The target is sheep (Ovis aries) beta-lactoglobulin-1/B.

Target sequence: IIVTQTMKGLDIQKVAGTWHSLAMAASDISLLDAQSAPLRVYVEELKPTPEGNLEILLQKWENGECAQKKIIAEKTKIPAVFKIDALNENKVLVLDTDYKKYLLFCMENSAEPEQSLACQCLVRTPEVDNEALEKFDKALKALPMHIRLAFNPTQLEGQCHV

Starting nanobody, numbered sequentially along the chain: QVQLQESGGGLVQPGGSLRLSCAASGFTFSNTDMYWVRQAPEKGLEWVSTIFSFSGTKYYKDSVKGRFTVSRDNAKNTLYLQMNSLKPEDAAQYYCARIDRDPGTGKLNLYRGQGTQVTVSS

Predicted complex (target, then binder):
Amino acid sequence: IIVTQTMKGLDIQKVAGTWHSLAMAASDISLLDAQSAPLRVYVEELKPTPEGNLEILLQKWENGECAQKKIIAEKTKIPAVFKIDALNENKVLVLDTDYKKYLLFCMENSAEPEQSLACQCLVRTPEVDNEALEKFDKALKALPMHIRLAFNPTQLEGQCHV
Amino acid sequence: QVQLQESGGGLVQPGGSLRLSCAASGFTFSNTDMYWVRQAPEKGLEWVSTIFSFSGTKYYKDSVKGRFTVSRDNAKNTLYLQMNSLKPEDAAQYYCARIDRDPGTGKLNLYRGQGTQVTVSS
């Protein structure tokens, strides 16, 4: 596990609702470089379940089309850590959130953590949030990142961003 | 027009040092994340180092950590790579680079200069 700092005291029910992928970073350029790159995914909504699991609604380019996808993240004993089986990843980790403006998360595959790490800065409104981007950059400082992407407001509401 | 021009390569003995420079023009250098990549003969392009704009956070390929230092001078639009304790494995054409995003597809392309050759031999 490369991501060792996760949000203490996370209340997953409070992350419900609309989110936008403002920025992305990855441990390998190939995870994000193509339109259809494995972890080039655009979050639309987070839907906690009553059991404490997390449904992640996102868009991803597949076969030349912008596809809608749903990932089920299963709770673990650690509130900020979830198990998934999607995108060739097995963990989702919530690093930090204020629930109302921003949320930072990472995905990794425990078998290949340095080759599978991808993180995102999510925002509630389709606007550039420099404070959230600063928090994102600070959180990435200890992680083995190779590349970072950010999106402007017009892109944040577009289908499969671009 | 975006331009990147690398310089500072040469021949050194193992354990030697070189300082590469990359002169940038045609874009706002200070707000652009910058990269060093390298390519040995008949091998693919290999990532070496990243330096973020604004924060200046630096990242390195494991095999060069502790030996290479990336830096930038935003006032001079110049990217640097200080290479110490050079090994034969470090011999390659070195490129500075930025990431361009295709406006239609969003595909990332690595825009790089012509490169500068680093040769390490005993």
């Amino acid at each position: 596990i490369i991501v060792t700092q996760t949000m203490k005291g996370l209340d997953i029910q409070k992350v419900a609702g609309t989110w936008h992928s403002l920025a992305m970073a990855a441990s390998d350029i190939s995870l994000l470089d193509a339109q259809s790159a494995p972890l080039r995914v655009y979050v639309e909504e987070l839907k906690p379940t009553p059991e404490g699991n997390l449904e992640i609604l996102l868009q991803k380019w597949e076969n030349g089309e912008c596809a809608q996808k749903k990932i089920i993240a299963e709770k673990t004993k650690i509130p900020a850590v979830f198990k998934i089986d999607a995108l060739n990843e097995n963990k989702v980790l919530v690093l930090d959130t204020d629930y109302k403006k921003y949320l930072l998360f990472c995905m990794e595959n425990s078998a290949e953590p340095e080759q599978s790490l991808a993180c995102q800065c999510l925002v509630r409104t389709p606007e550039v949030d420099n404070e959230a981007l600063e928090k994102f950059d600070k959180a990435l400082k200890a992680l083995p990142m190779h590349i970072r992407l950010a999106f402007n407001p017009t892109q944040l509401e577009g289908q499969c961003h671009v | 027009q975006v331009q990147l021009q690398e310089s500072g390569g040469g021949l050194v003995q193992p354990g030697g040092s070189l300082r590469l420079s990359c002169a940038a023009s045609g874009f706002t250098f200070s707000n652009t994340d910058m990269y060093w990549v390298r390519q040995a003969p008949e091998k693919g392009l290999e990532w070496v180092s990243t330096i973020f704009s604004f924060s200046g956070t630096k990242y390195y390929k494991d095999s060069v950590k502790g030996r290479f230092t990336v830096s930038r001078d935003n006032a001079k639009n110049t990217l640097y790579l200080q290479m110490n304790s050079l090994k034969p494995e470090d011999a390659a054409q070195y490129y500075c680079a930025r990431i361009d995003r295709d406006p239609g597809t969003g595909k990332l392309n690595l825009y790089r200069g012509q490169g500068t050759q680093v040769t390490v031999s005993s």

All structures and outcomes here are computed predictions, not measurements, and real binding may differ.

## Mutant 1: S55Q+I99V+G106I

In the starting binder, S55 in CDR2 hydrogen-bonds to target D137. In CDR3, I99 grazes target I147 and the G106 backbone hydrogen-bonds to target R40. After S55Q+I99V+G106I, the binder is predicted to bind far more loosely. No reliable bound structure emerges, so the contacts cannot say which mutation is responsible. The starting design remains the incumbent, the best so far.

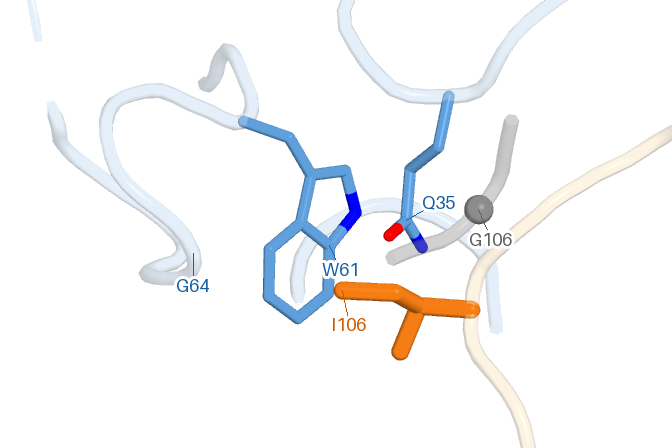
G106I near target Q35, W61 and G64, with the old binder laid onto the new pose, the old side chain gray, the new one orange and target residues blue. The close-ups each come from a single predicted structure, whose polar contacts are dashed; the description keeps to bonds found in a majority of the models.

## Mutant 2: P103V

P103, in CDR3, only brushes target V162. The P103V form is expected to grip the target about as tightly as the incumbent. Valine makes the same glancing contact, which suggests that this position contributes little. Binder I99 settles against target I147 without evident benefit, and the mutation is not kept.

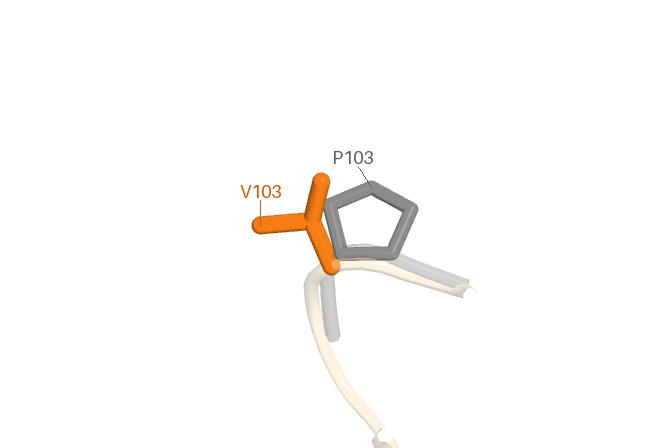
P103V, with no target residue close enough to be drawn.

## Mutant 3: F52W

F52, in CDR2, lies against R148 on a target strand. Modeling suggests that, upon F52W, the binder gains affinity. Tryptophan keeps that contact and also reaches target M145 and the helix residues D137 and L140. Its larger ring system probably spans helix and strand, burying more surface. This mutant becomes the incumbent.

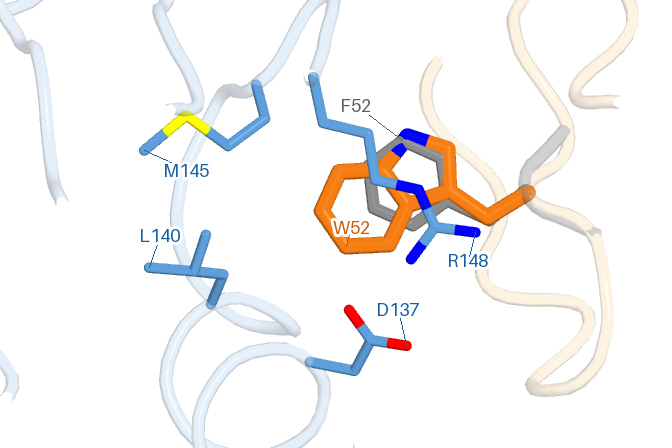
F52W with target D137, L140, M145 and R148.

## Mutant 4: F54L+S55T

In the incumbent's CDR2, F54 has no stable partner and S55 now only skims target D137. Set against the incumbent, F54L+S55T is computed to bind better. L54 rests on L133 and E134 of the target helix, while T55 both hydrogen-bonds to target D137 and presses against it. Leucine may fit the helix surface better than a flat ring, and threonine offers a methyl group alongside its hydroxyl. Their contributions cannot be separated here, and both are carried forward.

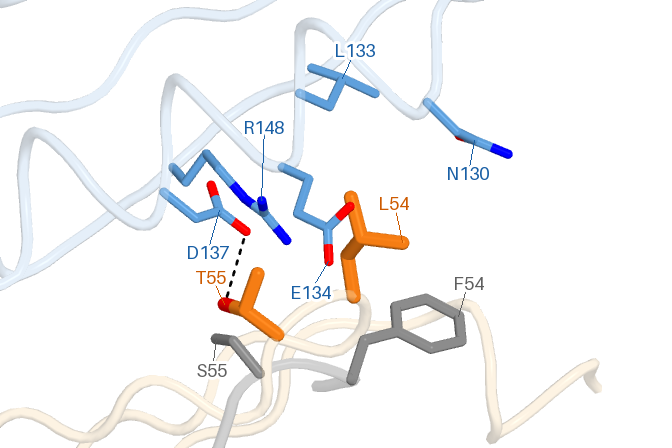
F54L+S55T with target N130, L133, E134, D137 and R148.

## Mutant 5: T32Y+R101I+G104S

T32 in CDR1 has no lasting contact, and G104 in CDR3 grazes target V162. R101, also in CDR3, leans on target F151 and hydrogen-bonds to target Q155 and the A150 backbone, while sitting near the like charge of target R40. The T32Y+R101I+G104S variant should, by prediction, bind slightly more tightly than the incumbent.

I101 nestles against target L149 and F151, whereas Y32 and S104 make no steady contact. Elsewhere, binder Y35 meets target I147 and hydrogen-bonds to the R148 backbone, and binder W47 reaches target I29. Trading charge repulsion for hydrophobic contact plausibly outweighs the lost hydrogen bonds, though R101I is not tested alone. All three mutations enter the incumbent.

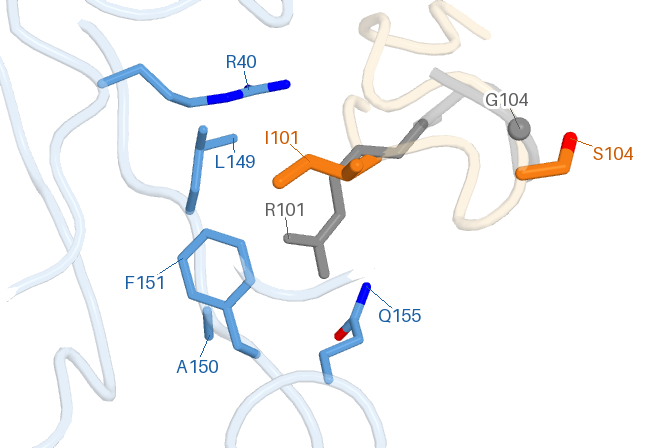
R101I+G104S with target R40, L149, A150, F151 and Q155.

## Mutant 6: Y59I+T105N

Y59 in CDR2 hydrogen-bonds to the backbone of target L140 and rests on target M145. T105 in CDR3 makes a backbone hydrogen bond to target Q35. For binding, Y59I+T105N is predicted to be strongly detrimental. I59 still meets M145 and N105 just reaches Q35, but both hydrogen bonds vanish, as do those from binder Y35 and T50 to the target backbone. Either mutation could be responsible, and neither is kept.

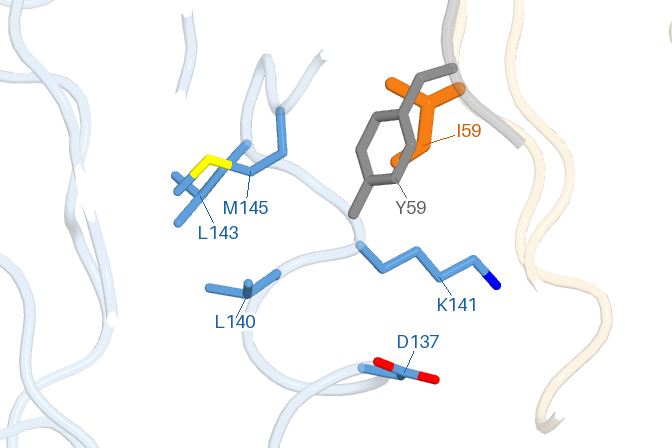
Y59I with target D137, L140, K141, L143 and M145.

## Mutant 7: Y59V

Here the only change is to binder Y59, the partner of target L140 and M145. After Y59V, the binder is expected to bind far more loosely. Valine only brushes target L143 and M145, and its side chain cannot hydrogen-bond to L140. Binder T50 also loses its bond to the target H146 backbone. Tyrosine's reach, its hydroxyl or both appear to matter, and the incumbent stands.

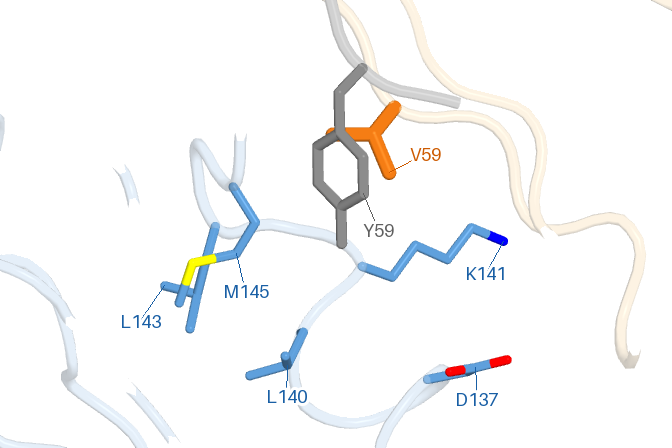
Y59V with target D137, L140, K141, L143 and M145.

## Mutant 8: W52F+L54F+T55S

These mutations restore the starting CDR2. In the incumbent, W52 contacts target A25, D137, L140, M145 and R148, while L54 and T55 cover target L133, E134 and D137. The W52F+L54F+T55S form is modeled as gripping less tightly. F52 retains only L140 and R148, and F54 merely skims D137 and R148, although S55 still hydrogen-bonds to D137. Reduced packing is the likely cost, and the reversion is dropped.

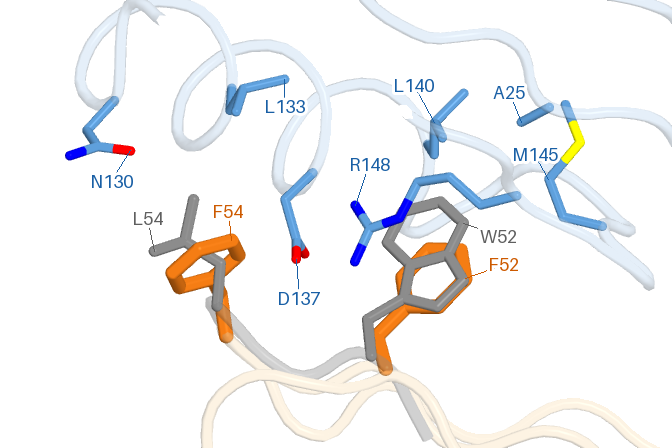
W52F+L54F with target A25, N130, L133, D137, L140, M145 and R148.

## Mutant 9: Y59L

Leucine now replaces binder Y59, which bonds to the target L140 backbone and lies on M145. Modeling suggests that, upon Y59L, the binder loses a great deal of affinity. L59 sits against target K141 and M145, yet the L140 bond is gone, and so is the one between binder T50 and target H146. Aliphatic packing apparently cannot replace an aromatic ring tipped with a hydroxyl. Y59 stays.

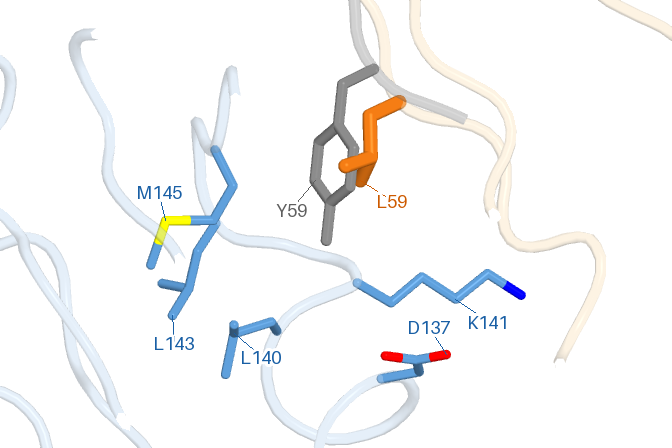
Y59L with target D137, L140, K141, L143 and M145.

## Mutant 10: L54K

Binder L54 lies against L133 and E134 on the target helix. Compared with the incumbent, L54K comes out worse in predicted binding. Lysine might seem a natural partner for E134, but it finds no stable contact, and neighboring binder T55 loses its own contact with that glutamate. The site seems to reward nonpolar packing more than an opposite charge. L54 is retained.

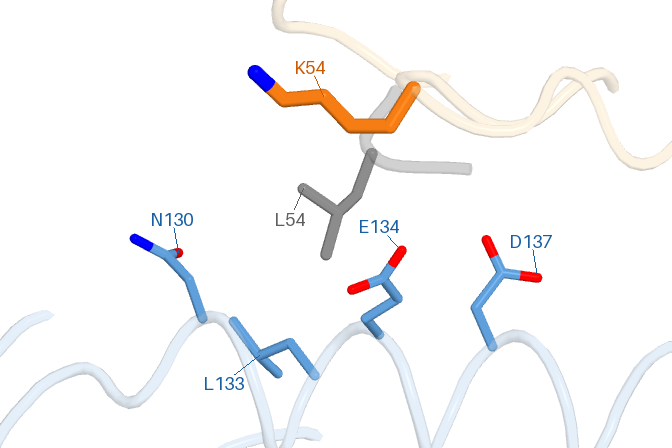
L54K with target N130, L133, E134 and D137.

## Mutant 11: W52Y+P103N

Binder W52 spans target A25, D137, L140, M145 and R148, while binder P103 lightly touches target Q155 and V162. The W52Y+P103N variant is expected to bind far less tightly than the incumbent. Y52 holds only D137 and R148, and N103 gains a hydrogen bond to Q155. Since position 103 accepted valine, the loss of tryptophan's nonpolar contacts is the likelier cause, though this pair does not isolate it. Both mutations are discarded.

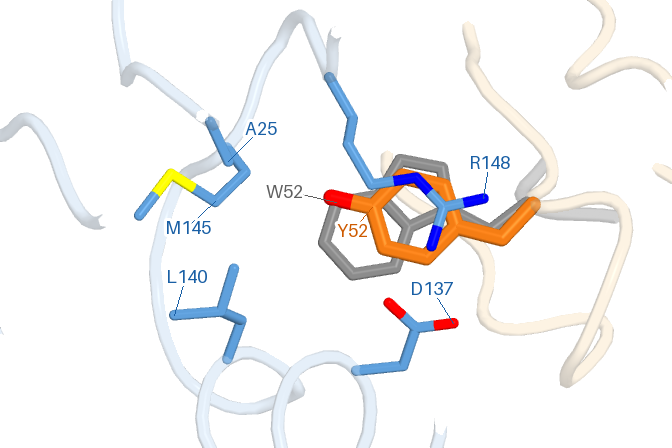
W52Y with target A25, D137, L140, M145 and R148.

## Mutant 12: T55G+G106S+L108F

Binder T55 engages target E134 and D137, and the binder's G106 backbone bonds to target R40. L108, in CDR3, pairs backbone to backbone with target D33 and rests against that residue and target L149. For binding, T55G+G106S+L108F is computed to be severely detrimental. The model cannot place this mutant reliably, so no contacts are available to explain the loss. The incumbent is unchanged.

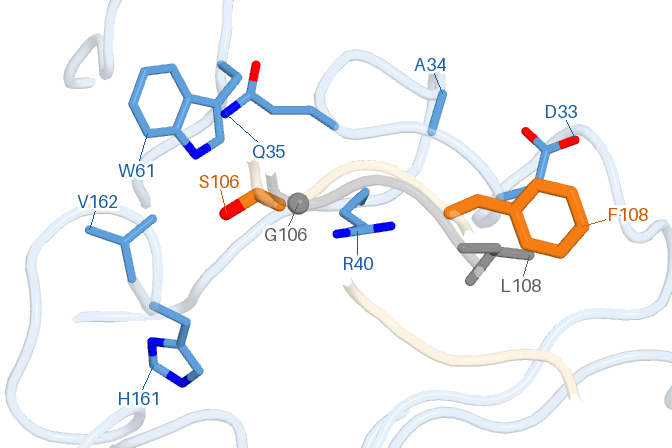
G106S+L108F with target D33, A34, Q35, R40, W61, H161 and V162.

## Mutant 13: Y35D+L54S+G106H

Y35, in CDR1, lies on target I147 and bonds to the R148 backbone. Binder L54 covers target L133 and E134, and binder G106 bonds to target R40. After Y35D+L54S+G106H, the binder is predicted to bind much more loosely. Its placement is too uncertain for contacts to be read. Swapping two packing side chains for small polar ones may contribute, but histidine could also be at fault. None is kept.

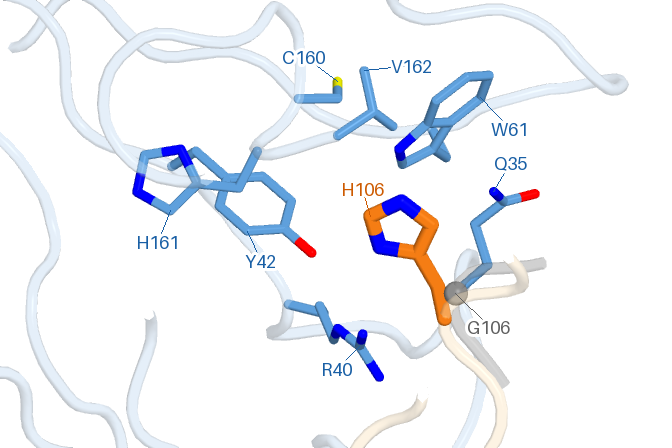
G106H with target Q35, R40, Y42, W61, C160, H161 and V162.

## Mutant 14: T55S+T57I+K58T

In CDR2, T55 touches target E134 and hydrogen-bonds to D137, T57 leans on target K141, and K58 has no steady partner. The T55S+T57I+K58T form is predicted to grip about as tightly as the incumbent. S55 preserves the D137 bond, and I57 contacts both D137 and K141, while some contacts elsewhere fade, including binder L54 on target L133. Either small hydroxyl residue seems workable at 55, although gains and losses may be canceling. The incumbent stays.

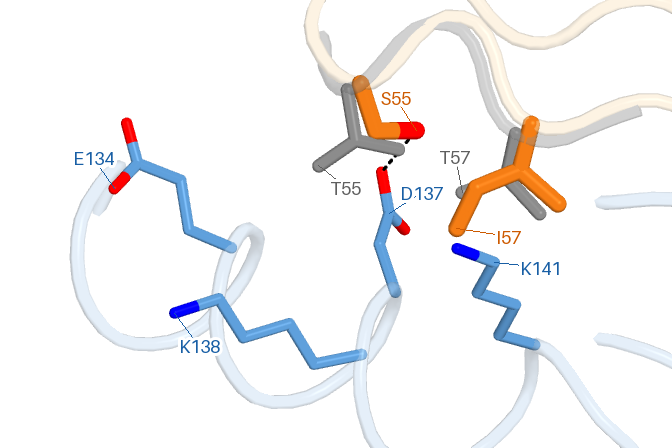
T55S+T57I with target E134, D137, K138 and K141.

## Mutant 15: G106D

Binder G106 reaches target R40 through a backbone hydrogen bond. Modeling suggests that, upon G106D, the binder retains about the same affinity. Aspartate keeps that bond, adds a salt bridge to R40, hydrogen-bonds to target Y42 and W61, and fits against target Q35 and V162. These contacts do not explain the unchanged outcome; perhaps stripping water from the carboxylate costs as much as they return. Glycine is evidently not essential here, but G106D is not adopted.

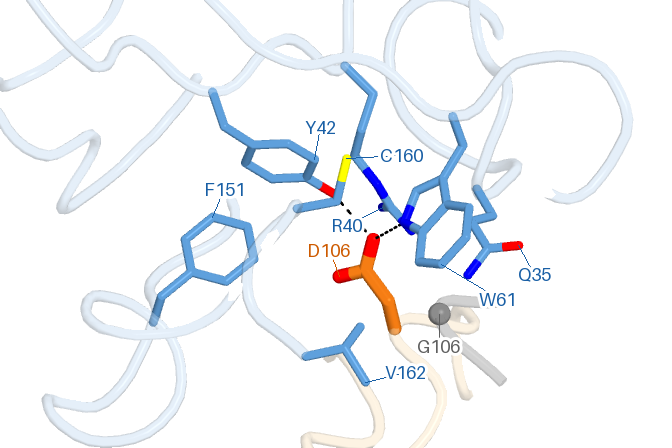
G106D with target Q35, R40, Y42, W61, F151, C160 and V162.

## Mutant 16: L54F+T55S+I101R

Binder L54 and T55 line the target helix at L133, E134 and D137, and binder I101 sits on target L149 and F151. Relative to the incumbent, the reversion L54F+T55S+I101R is computed to bind worse. F54 keeps only E134, and S55 only its D137 bond. R101 recovers its hydrogen bonds but again lies near target R40, and binder Y35 loses its hold on the target strand. Poorer packing and renewed repulsion may both contribute. The mutant is set aside.

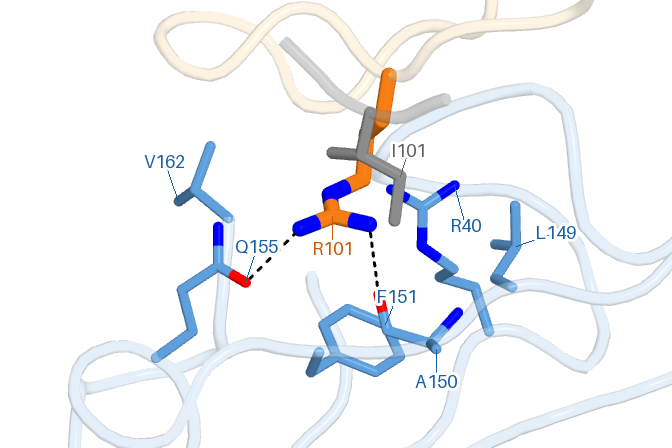
I101R with target R40, L149, A150, F151, Q155 and V162.

## Mutant 17: Y35M+W52D

Binder Y35 engages target I147 and the R148 backbone, while binder W52 contacts target A25, D137, L140, M145 and R148. The Y35M+W52D variant should bind far less tightly than the incumbent, according to the model. No trustworthy complex results. A small negative side chain would plausibly suit neither the nonpolar residues nor D137, but the role of Y35M is unknown. Neither mutation is carried forward.

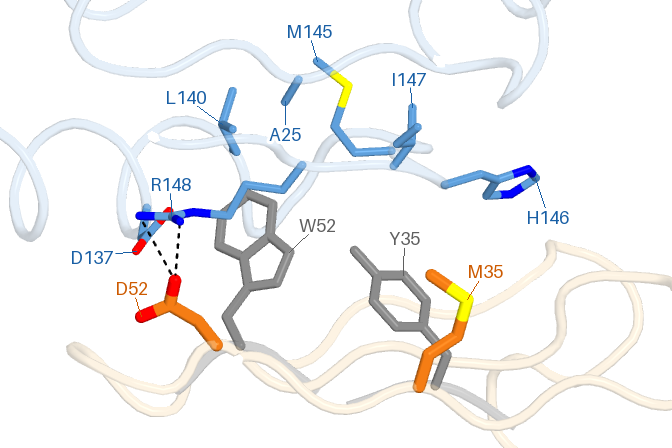
Y35M+W52D with target A25, D137, L140, M145, H146, I147 and R148.

## Mutant 18: W52I

This mutant changes only binder W52, which bridges the target's helix and strands. For binding, W52I is predicted to be highly detrimental. Isoleucine touches only target R148, and binder Y35, W47 and T50 lose contacts too. Hydrophobicity alone seems insufficient without the breadth of tryptophan's rings. The incumbent stands.

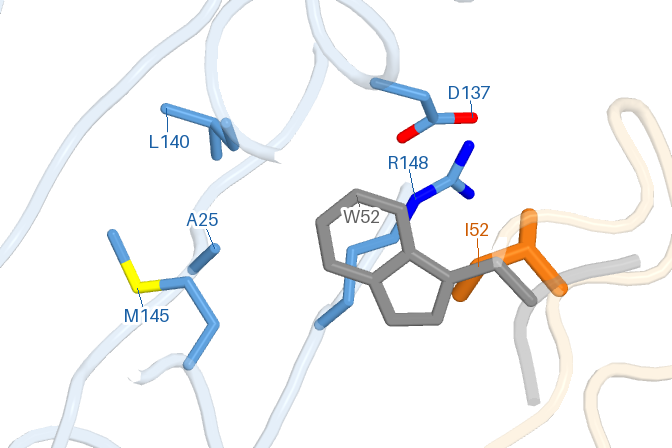
W52I with target A25, D137, L140, M145 and R148.

## The resulting design

The best design overall is mutant 5, which carries T32Y+F52W+F54L+S55T+R101I+G104S and is predicted to bind far better than the start, with a confidently modeled interface.

Final sequence: QVQLQESGGGLVQPGGSLRLSCAASGFTFSNYDMYWVRQAPEKGLEWVSTIWSLTGTKYYKDSVKGRFTVSRDNAKNTLYLQMNSLKPEDAAQYYCARIDIDPSTGKLNLYRGQGTQVTVSS

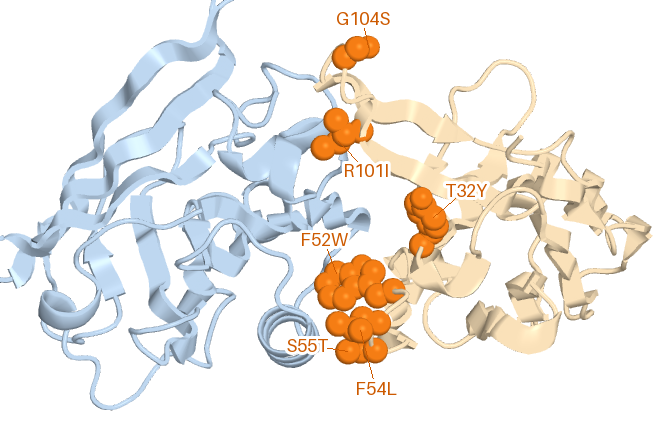
The whole final complex, with the target pale blue, the binder pale orange and side chains that differ from the start as orange spheres.

## What this target wants

The predictions favor a binder whose CDR2 covers the target helix from L133 to K141 and the adjoining stretch from M145 to R148. The clearest preferences are tryptophan at binder position 52, broad enough to span both, and tyrosine at 59, which hydrogen-bonds to the target L140 backbone. Leucine suits position 54, and a small hydroxyl residue at 55 pairs with target D137.

In CDR3, the predictions lean toward a nonpolar residue at 101, against target L149 and F151, over a positive charge beside target R40, though this evidence comes only from combined mutations. The modeled interface also includes the salt bridge from binder D33 to target R148, bonds from binder Y35 and T50 to the target strand's backbone, and binder W47 against target I29 and H146. The backbones of binder T105, G106 and L108 bond to target Q35, R40 and D33, respectively.

The predictions disfavor smaller side chains at 52, aliphatic ones at 59 and lysine at 54. Every combination that alters binder Y35 or L108 also fares badly, so both are safer left alone. Extra polar contacts, as at binder position 106, do not by themselves promise tighter predicted binding.